# Designing a minibinder against a HicA family toxin

The starting design is an 89-residue minibinder that lays its first helix across the strands and loops of its target, a type II toxin-antitoxin system HicA family toxin from Sphingobacterium.

Target sequence: MISFTQYNLDKIESLFNDLGYKVRYEKGNFKTGACVIQNSKVIVVNRFSNLEIKILSLIQLLKDFDLEKGQLDEKQHIFFKSLIKITV

Starting design: NNPDLSPSQELQIRAFIHAQAALQAAENGDVEAMKDNLRAALEYALAAVEDLRISRSTLEEKRRLVDEAGDDGDEVRRILDEFRRELSQ

Folding the sequences together gives this model.
């Protein structure tokens, strides 16, 4: 079970960046989601969500990702695999 | 980490945020909030329409259909789902 810490949130953000996504924190009453805006891939995170909800929402988004070989270093790849196995 | 985007991309982000808020309102059974957020999303999409794959007339028709739906939450949800698919293409 991943710890719900700022350190792990930062690691997950870095993972999204390495996958080509920009991470935006925005105010509002909405669920965190992914969108493609013209040529930009963007993750829009609800800024009002607590740390646990932020992390779990991002894990749910990662489950739909189809990671190509070589996009992540070995440590990040292992981390990615551990995240997508978590039931949300 | 909030990377810079063009003004049109910012409008599209706002449309997306409101579409997501409408979806949350639908899950909560709040038809009024769903309609309010869907209207806002459509206005942001119209403001960026030259950069979308959605025609102006399609967005204007959806705006009209939301008003005509009244308190019919299923109809508003149908319009929301269609808009979300079009926005993501």
């Amino acid at each position: 079970m991943i710890s719900f810490t700022q350190y792990n949130l930062d690691k997950i953000e870095s993972l999204f960046n390495d996958l080509g996504y920009k991470v935006r924190y925005e105010k509002g009453n909405f669920k965190t989601g992914a969108c493609v805006i013209q040529n930009s891939k963007v993750i829009v995170v609800n800024r009002f969500s607590n740390l646990e909800i932020k992390i779990l929402s991002l894990i749910q988004l990662l489950k739909d990702f189809d990671l190509e070989k070589g996009q992540l270093d070995e440590k990040q790849h292992i981390f990615f695999k551990s995240l997508i196995k978590i039931t949300v | 980490n909030n990377p810079d985007l063009s003004p049109s991309q910012e409008l599209q982000i706002r449309a997306f945020i409101h579409a997501q808020a409408a979806l949350q309102a639908a899950e909560n059974g709040d038809v009024e909030a769903m309609k309010d957020n869907l209207r806002a999303a459509l206005e942001y999409a119209l403001a960026a329409v030259e950069d979308l794959r959605i025609s102006r007339s399609t967005l204007e028709e959806k705006r009209r259909l939301v008003d005509e739906a009244g308190d019919d939450g299923d109809e508003v949800r149908r319009i929301l789902d269609e808009f979300r698919r079009e926005l993501s293409q």

Midway along that helix, binder Ile13, Phe16 and Ile17 cover a patch that includes target Phe30, Cys35, Ile37 and Val44. Binder Glu10, Arg14 and Glu27 form salt bridges with target Arg24, Glu26 and Lys31, respectively, while the binder's opening loop rests against target Lys22 and Arg24.

Nothing here has been assayed; all structures and effects on binding are a model's predictions. Each variant changes binder residues in the current lead, initially the starting design, and is judged against it.

## Variant 1

Problem: Does Asn2Trp/Pro3Asp/Gln9Asn weaken or strengthen binding?

Solution: Neither; predicted binding holds about steady. Binder Trp2 trades hydrogen bonds with target Arg24 and Tyr25 for packing against target Lys22, Ser40 and Val42. Binder Asp3 loses the proline's contacts, and the shorter Asn9 no longer bonds to target Ser40. Gains and losses may cancel, and the starting design stays.

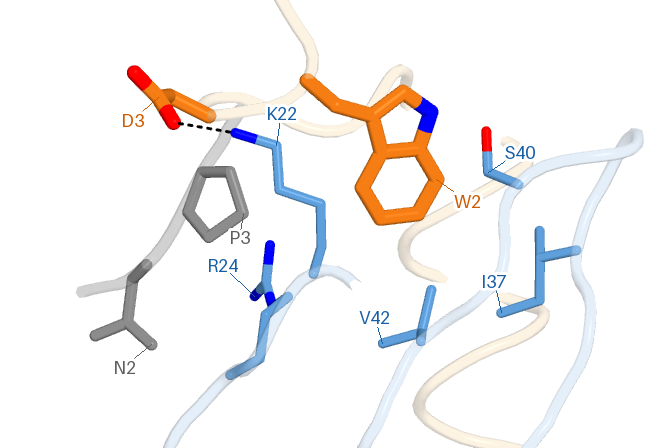
Asn2Trp/Pro3Asp, with the old binder overlaid on the new pose: old side chains gray, new ones orange, and target Lys22, Arg24, Ser40 and Val42 blue. These views use one predicted model apiece and draw its polar contacts as dashes; the text goes by what most predictions agree on, which may be fewer bonds.

## Variant 2

Problem: How does Asn1Ala/Glu10Ile/Arg14Lys look for binding?

Solution: Poor; predicted binding deteriorates sharply, and the binder cannot be placed reliably. Isoleucine cannot reproduce binder Glu10's salt bridge to target Arg24, a plausible cause, though the other changes may contribute.

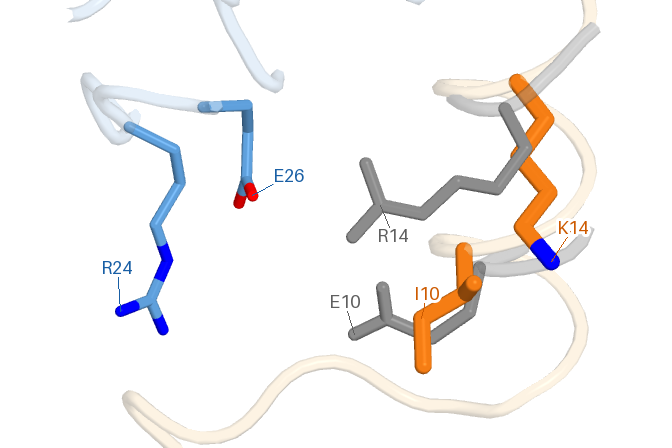
Glu10Ile/Arg14Lys beside target Arg24 and Glu26.

## Variant 3

Problem: How does Gln24Lys change affinity for the target?

Solution: The prediction is that it rises. Binder Gln24 only grazes target Asn29 and Lys31, whereas the lysine hydrogen-bonds to Asn29 and lies along the target loop from Asn29 to Lys31. Its long carbon chain and terminal amine seem to supply both packing and a polar partner. This variant becomes the current lead.

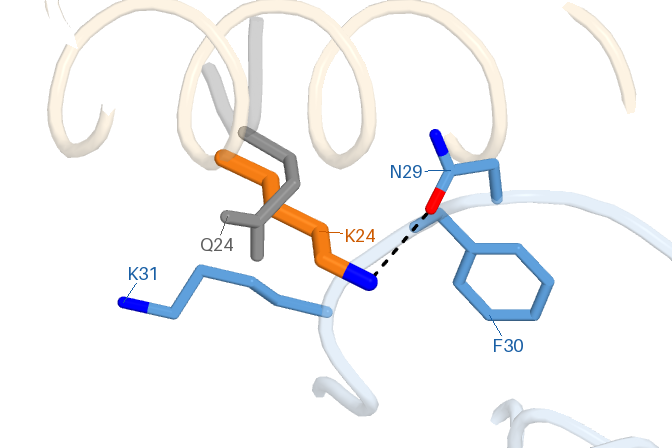
Gln24Lys beside target Asn29, Phe30 and Lys31.

## Variant 4

Problem: Does Arg14Asp improve complementarity at the interface?

Solution: No, modelled binding worsens. Binder Arg14 sits near the like-charged target Arg24 but forms a salt bridge with target Glu26. The short, negative aspartate makes no lasting contact, suggesting that the bridge is worth more than any relief from repulsion.

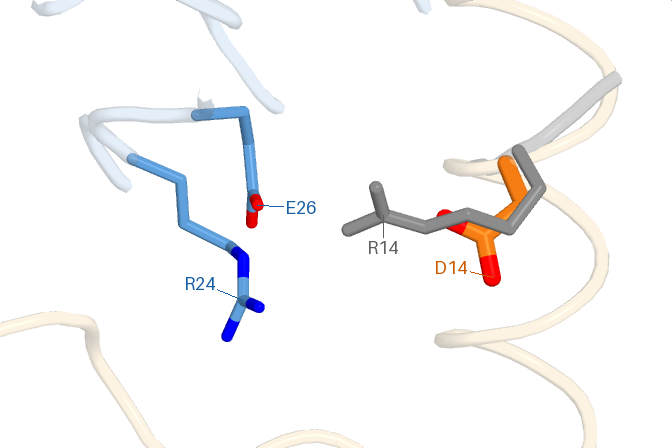
Arg14Asp with target Arg24 and Glu26.

## Variant 5

Problem: Relative to the current lead, would Pro3Ser/Leu5Phe/His18Tyr raise or lower binding?

Solution: It is expected to raise it. Binder Leu5 rests on target Arg24, while the larger phenylalanine settles against target Lys22 and Val42. Binder positions 3 and 18 have no persistent contact before or after. Elsewhere, binder Gln12 gains packing with target Gln38, and binder Ser88 bonds to the backbone of target Val36. The ring's nonpolar packing may help, but it is not tested alone. All three changes are carried forward.

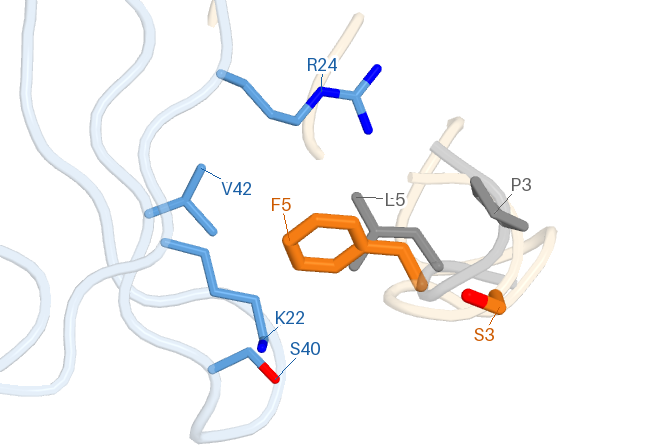
Leu5Phe/Pro3Ser with target Lys22, Arg24, Ser40 and Val42.

## Variant 6

Problem: Does Ile13Glu strengthen or weaken the complex?

Solution: It greatly weakens the predicted complex, leaving no dependable pose. Binder Ile13 leans on target Arg24 in the current lead, so an acid might seem attractive. However, target Glu26, Ile37 and Val44 are also nearby, and their acidic and nonpolar side chains probably disfavor a negative charge.

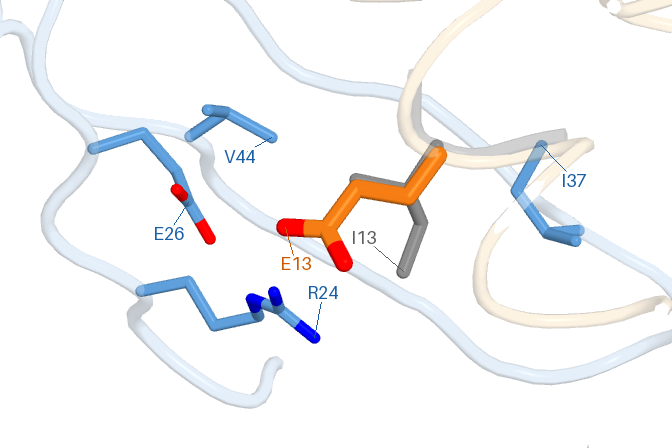
Ile13Glu overlaid on the earlier pose, with target Arg24, Glu26, Ile37 and Val44.

## Variant 7

Problem: Does Phe5Lys/Glu10Gln/Glu27Gly weaken or strengthen binding?

Solution: It weakens predicted binding severely, and the binder's placement becomes uncertain. The changes remove the ring that meets target Lys22 and Val42, along with the acids paired with target Arg24 and Lys31. Making the binder more positive opposite these basic residues is a likely liability.

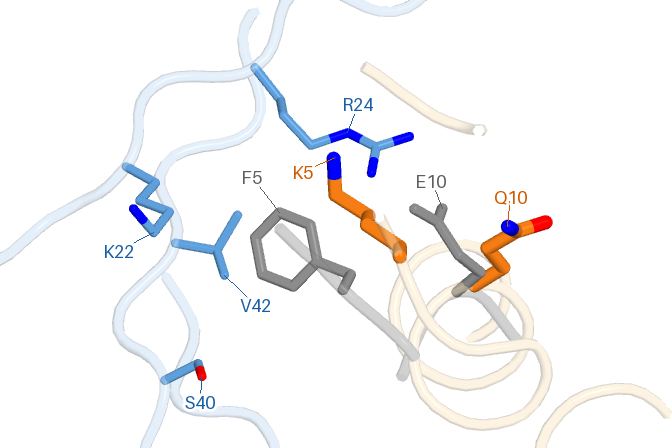
Phe5Lys/Glu10Gln overlaid on the earlier pose, with target Lys22, Arg24 and Val42.

## Variant 8

Problem: How does Gln12Arg/Ile13Leu/Ile17Leu look for binding?

Solution: Poor; computed binding falls a long way. Binder Arg12 loses the glutamine's hydrogen bond to target Gln38 and only brushes the surface. Binder position 13 shifts from target Arg24 to Ile37, while binder Leu17 keeps the same partners. Position 12 is a suspect, although binder Phe5 also leaves target Lys22 and Val42.

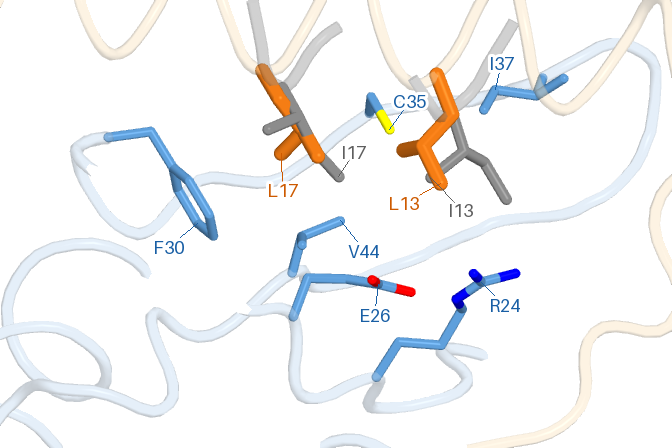
Ile17Leu/Ile13Leu with target Arg24, Glu26, Phe30, Ile37 and Val44.

## Variant 9

Problem: How does Phe5Ala/Gln12Glu/Gln20Lys change affinity?

Solution: It lowers expected affinity steeply, with no trustworthy pose to inspect. Alanine removes the binder's Phe5 ring, and charged residues replace the glutamines that hydrogen-bond to target Gln38 and the backbone of target Lys31. Any of these could matter.

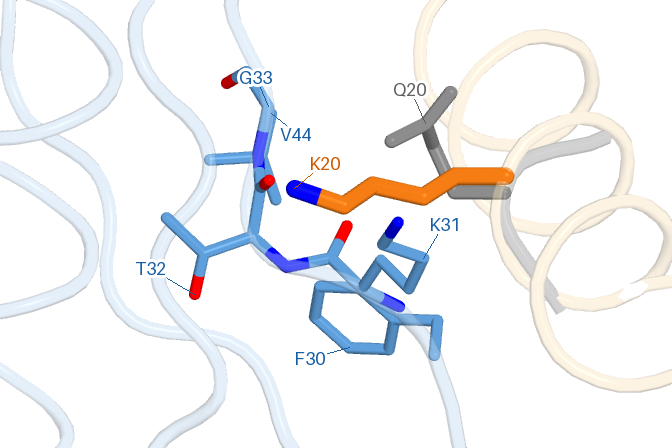
Gln20Lys overlaid on the earlier pose, with target Phe30, Lys31 and Thr32.

## Variant 10

Problem: Does Asp4Trp/Ser8Leu/Gln9Ser improve complementarity with the target?

Solution: No, predicted binding is far worse, and no clear binding mode emerges. Serine is probably too short to reach target Ile37, Gln38 and Ser40 as binder Gln9 does. The added bulk near target Lys22 and Gln38 may also interfere.

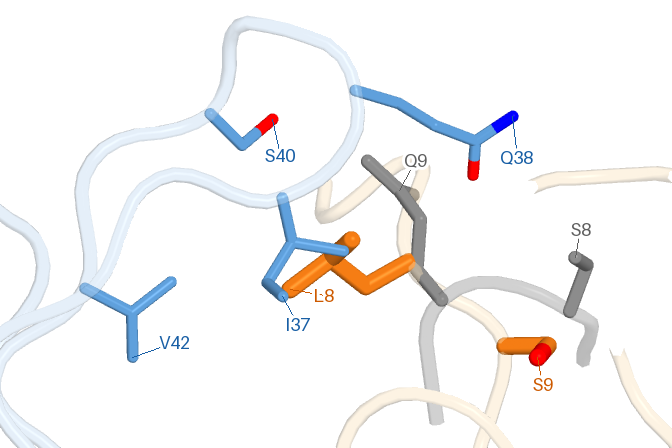
Gln9Ser/Ser8Leu overlaid on the earlier pose, with target Ile37, Gln38 and Ser40.

## Variant 11

Problem: Would Glu10Val/Phe16Leu/Ser88Thr raise or lower binding relative to the current lead?

Solution: It is expected to lower it greatly, and the pose is unreliable. The binder gives up the acid facing target Arg24 and the ring covering target Gly33 to Cys35, and alters the serine bonded to target Val36. Their shares of the loss cannot be separated.

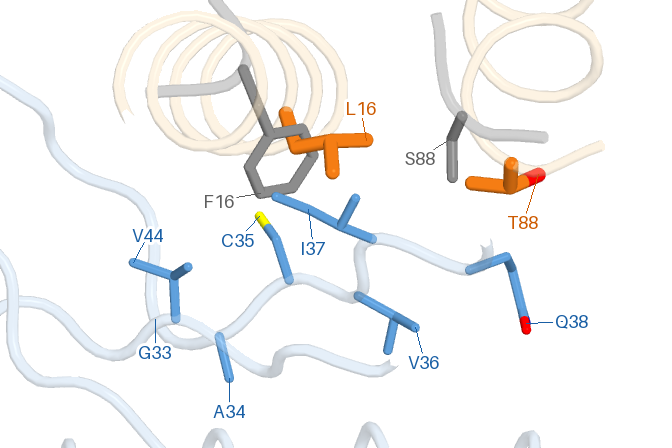
Phe16Leu/Ser88Thr with target Gly33, Ala34, Cys35, Val36 and Val44.

## Variant 12

Problem: Does Glu10Ile alone strengthen or weaken the complex?

Solution: It weakens the modelled complex drastically, leaving no convincing placement. A nonpolar side chain cannot pair with the charge of target Arg24, so the lost salt bridge is the likely reason. This change could by itself account for variant 2.

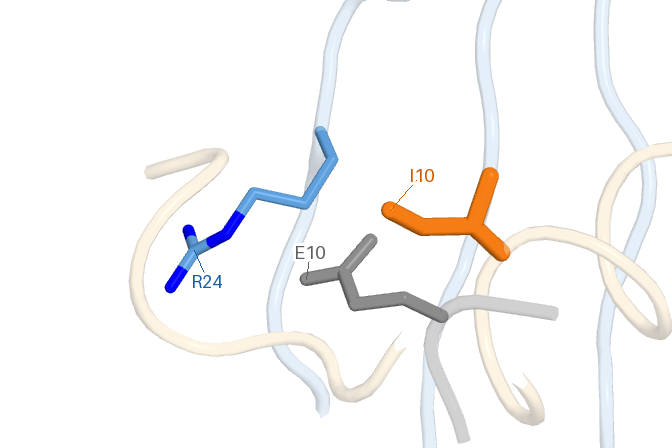
Glu10Ile beside target Arg24.

## Variant 13

Problem: Does Gln12Met/Leu23Tyr/Lys24Gln weaken or strengthen binding?

Solution: It weakens predicted binding. Binder Met12 still touches target Ile37 but loses Gln38, binder Tyr23 scarcely reaches target Lys31, and binder Gln24 lets go of target Asn29 and Phe30. The last change reverses variant 3, so it probably contributes.

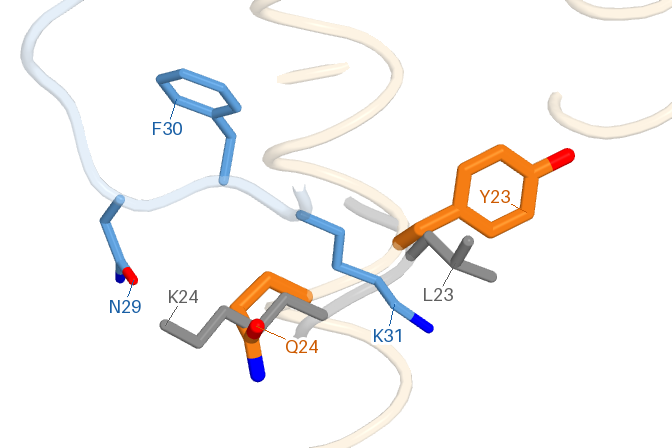
Lys24Gln/Leu23Tyr beside target Asn29, Phe30 and Lys31.

## Variant 14

Problem: How does Gln12Arg alone look for binding?

Solution: Poor; computed binding deteriorates sharply. The arginine retains contact with target Ile37 but loses both packing and hydrogen bonding with target Gln38. Bonds from binder Gln9 to target Ser40 and from binder Ser88 to target Val36 also vanish, although binder Arg14 regains its bridge to target Glu26. A smaller, neutral amide appears to fit here better.

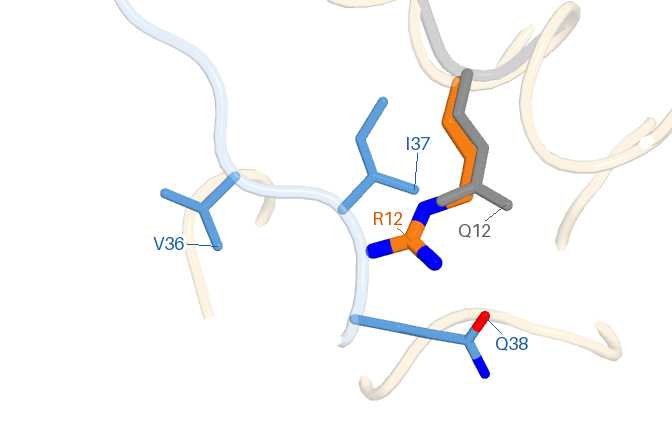
Gln12Arg beside target Val36, Ile37 and Gln38.

## Variant 15

Problem: How does Phe5Met/Glu10Gln/Glu27Lys change affinity?

Solution: It is predicted to lower it. Binder Met5 meets target Arg24 instead of Lys22 and Val42, and neither binder Gln10 nor Lys27 keeps a stable contact. Losing the salt bridges to target Arg24 and Lys31 plausibly costs binding, as in variant 7.

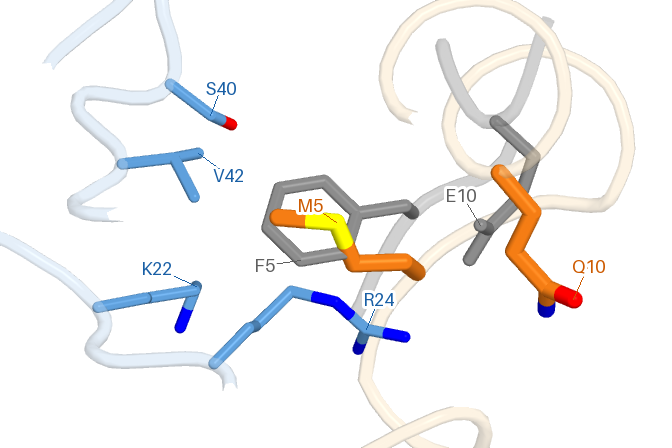
Phe5Met/Glu10Gln with target Lys22, Arg24 and Val42.

## Variant 16

Problem: Does Glu10Lys improve complementarity at the interface?

Solution: No, modelled binding worsens. The positive lysine cannot bridge to target Arg24 and finds no other partner, while binder Gln12 loses hold of target Gln38. The contacts do not explain why reversing the charge costs less than substituting isoleucine.

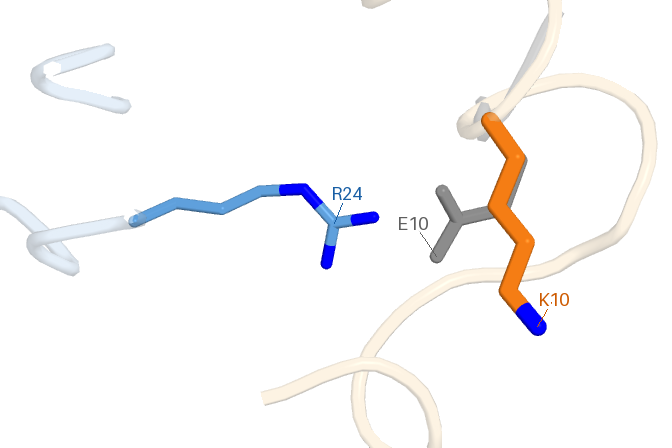
Glu10Lys beside target Arg24.

## Variant 17

Problem: Relative to the current lead, would Gln9Met/Ile13Leu/Asp51Gln raise or lower binding?

Solution: It is expected to raise it. Binder Met9 gives up hydrogen bonds but stays against target Ile37 and Gln38. Binder Leu13 exchanges target Arg24 for Glu26, Ile37 and Val44, and binder position 51 remains marginal. Binder Ser8 gains a hydrogen bond to target Gln38, and binder Arg14 pairs with target Glu26. Better nonpolar packing may be responsible, though no change is isolated. All three enter the current lead.

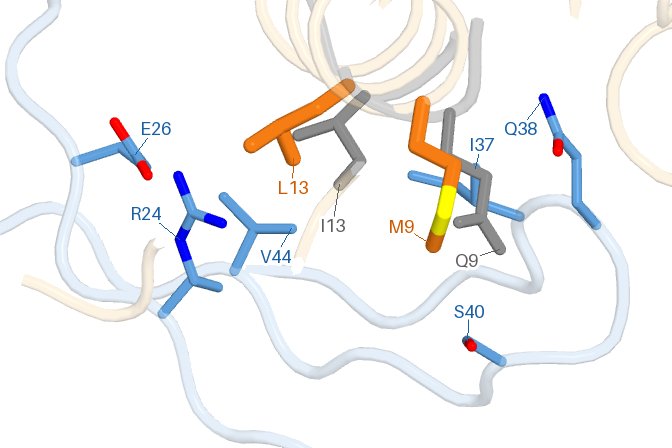
Gln9Met/Ile13Leu with target Glu26, Ile37, Gln38 and Val44.

## Variant 18

Problem: Does Ser8Asn/Phe16Leu/Glu27Gln strengthen or weaken the complex?

Solution: It greatly weakens the predicted complex. Binder Asn8 preserves the bond to target Gln38. Binder Leu16 touches target Cys35 and Ile37 but uncovers Gly33, Ala34 and Val44, and binder Gln27 loses the bridge to target Lys31. The target's small residues probably leave a flat surface suited to a ring, although the lost charge may matter too.

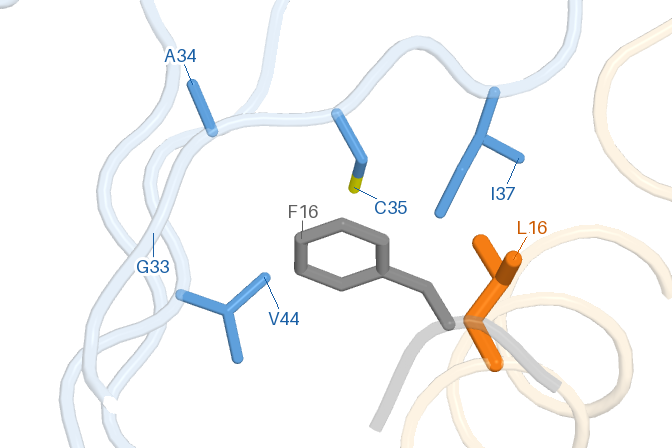
Phe16Leu with target Gly33, Ala34, Cys35, Ile37 and Val44.

## The final design

The best design is variant 17, predicted to bind far better than the start. It carries Pro3Ser/Leu5Phe/Gln9Met/Ile13Leu/His18Tyr/Gln24Lys/Asp51Gln.

Final sequence: NNSDFSPSMELQLRAFIYAQAALKAAENGDVEAMKDNLRAALEYALAAVEQLRISRSTLEEKRRLVDEAGDDGDEVRRILDEFRRELSQ

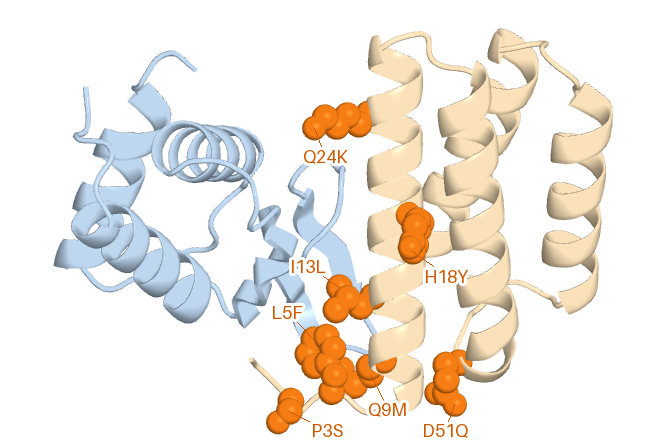
The final complex, with the target pale blue, the binder pale orange and side chains that differ from the start as orange spheres.

## What this target wants

The predictions favor a helix with a nonpolar center: binder Leu13 and Ile17 over target Val44 and its neighbors, and binder Phe16 across target Gly33 to Cys35. Binder Phe5 and Met9 extend the packing to target Val42 and Ile37, though these choices are tested only in combinations.

Single changes give clearer support to the surrounding polar residues. On the binder, they favor glutamate at 10 for target Arg24, glutamine at 12 for target Gln38, arginine at 14 for target Glu26 and lysine at 24 for the target's Asn29 loop. Combined changes also suggest keeping binder Gln20 and Glu27 against target Lys31.

The predictions disfavor removing the binder's acid at 10, placing arginine at 12, putting an acid at 13 or 14 and, less certainly, giving up the aromatic ring at 5 or 16.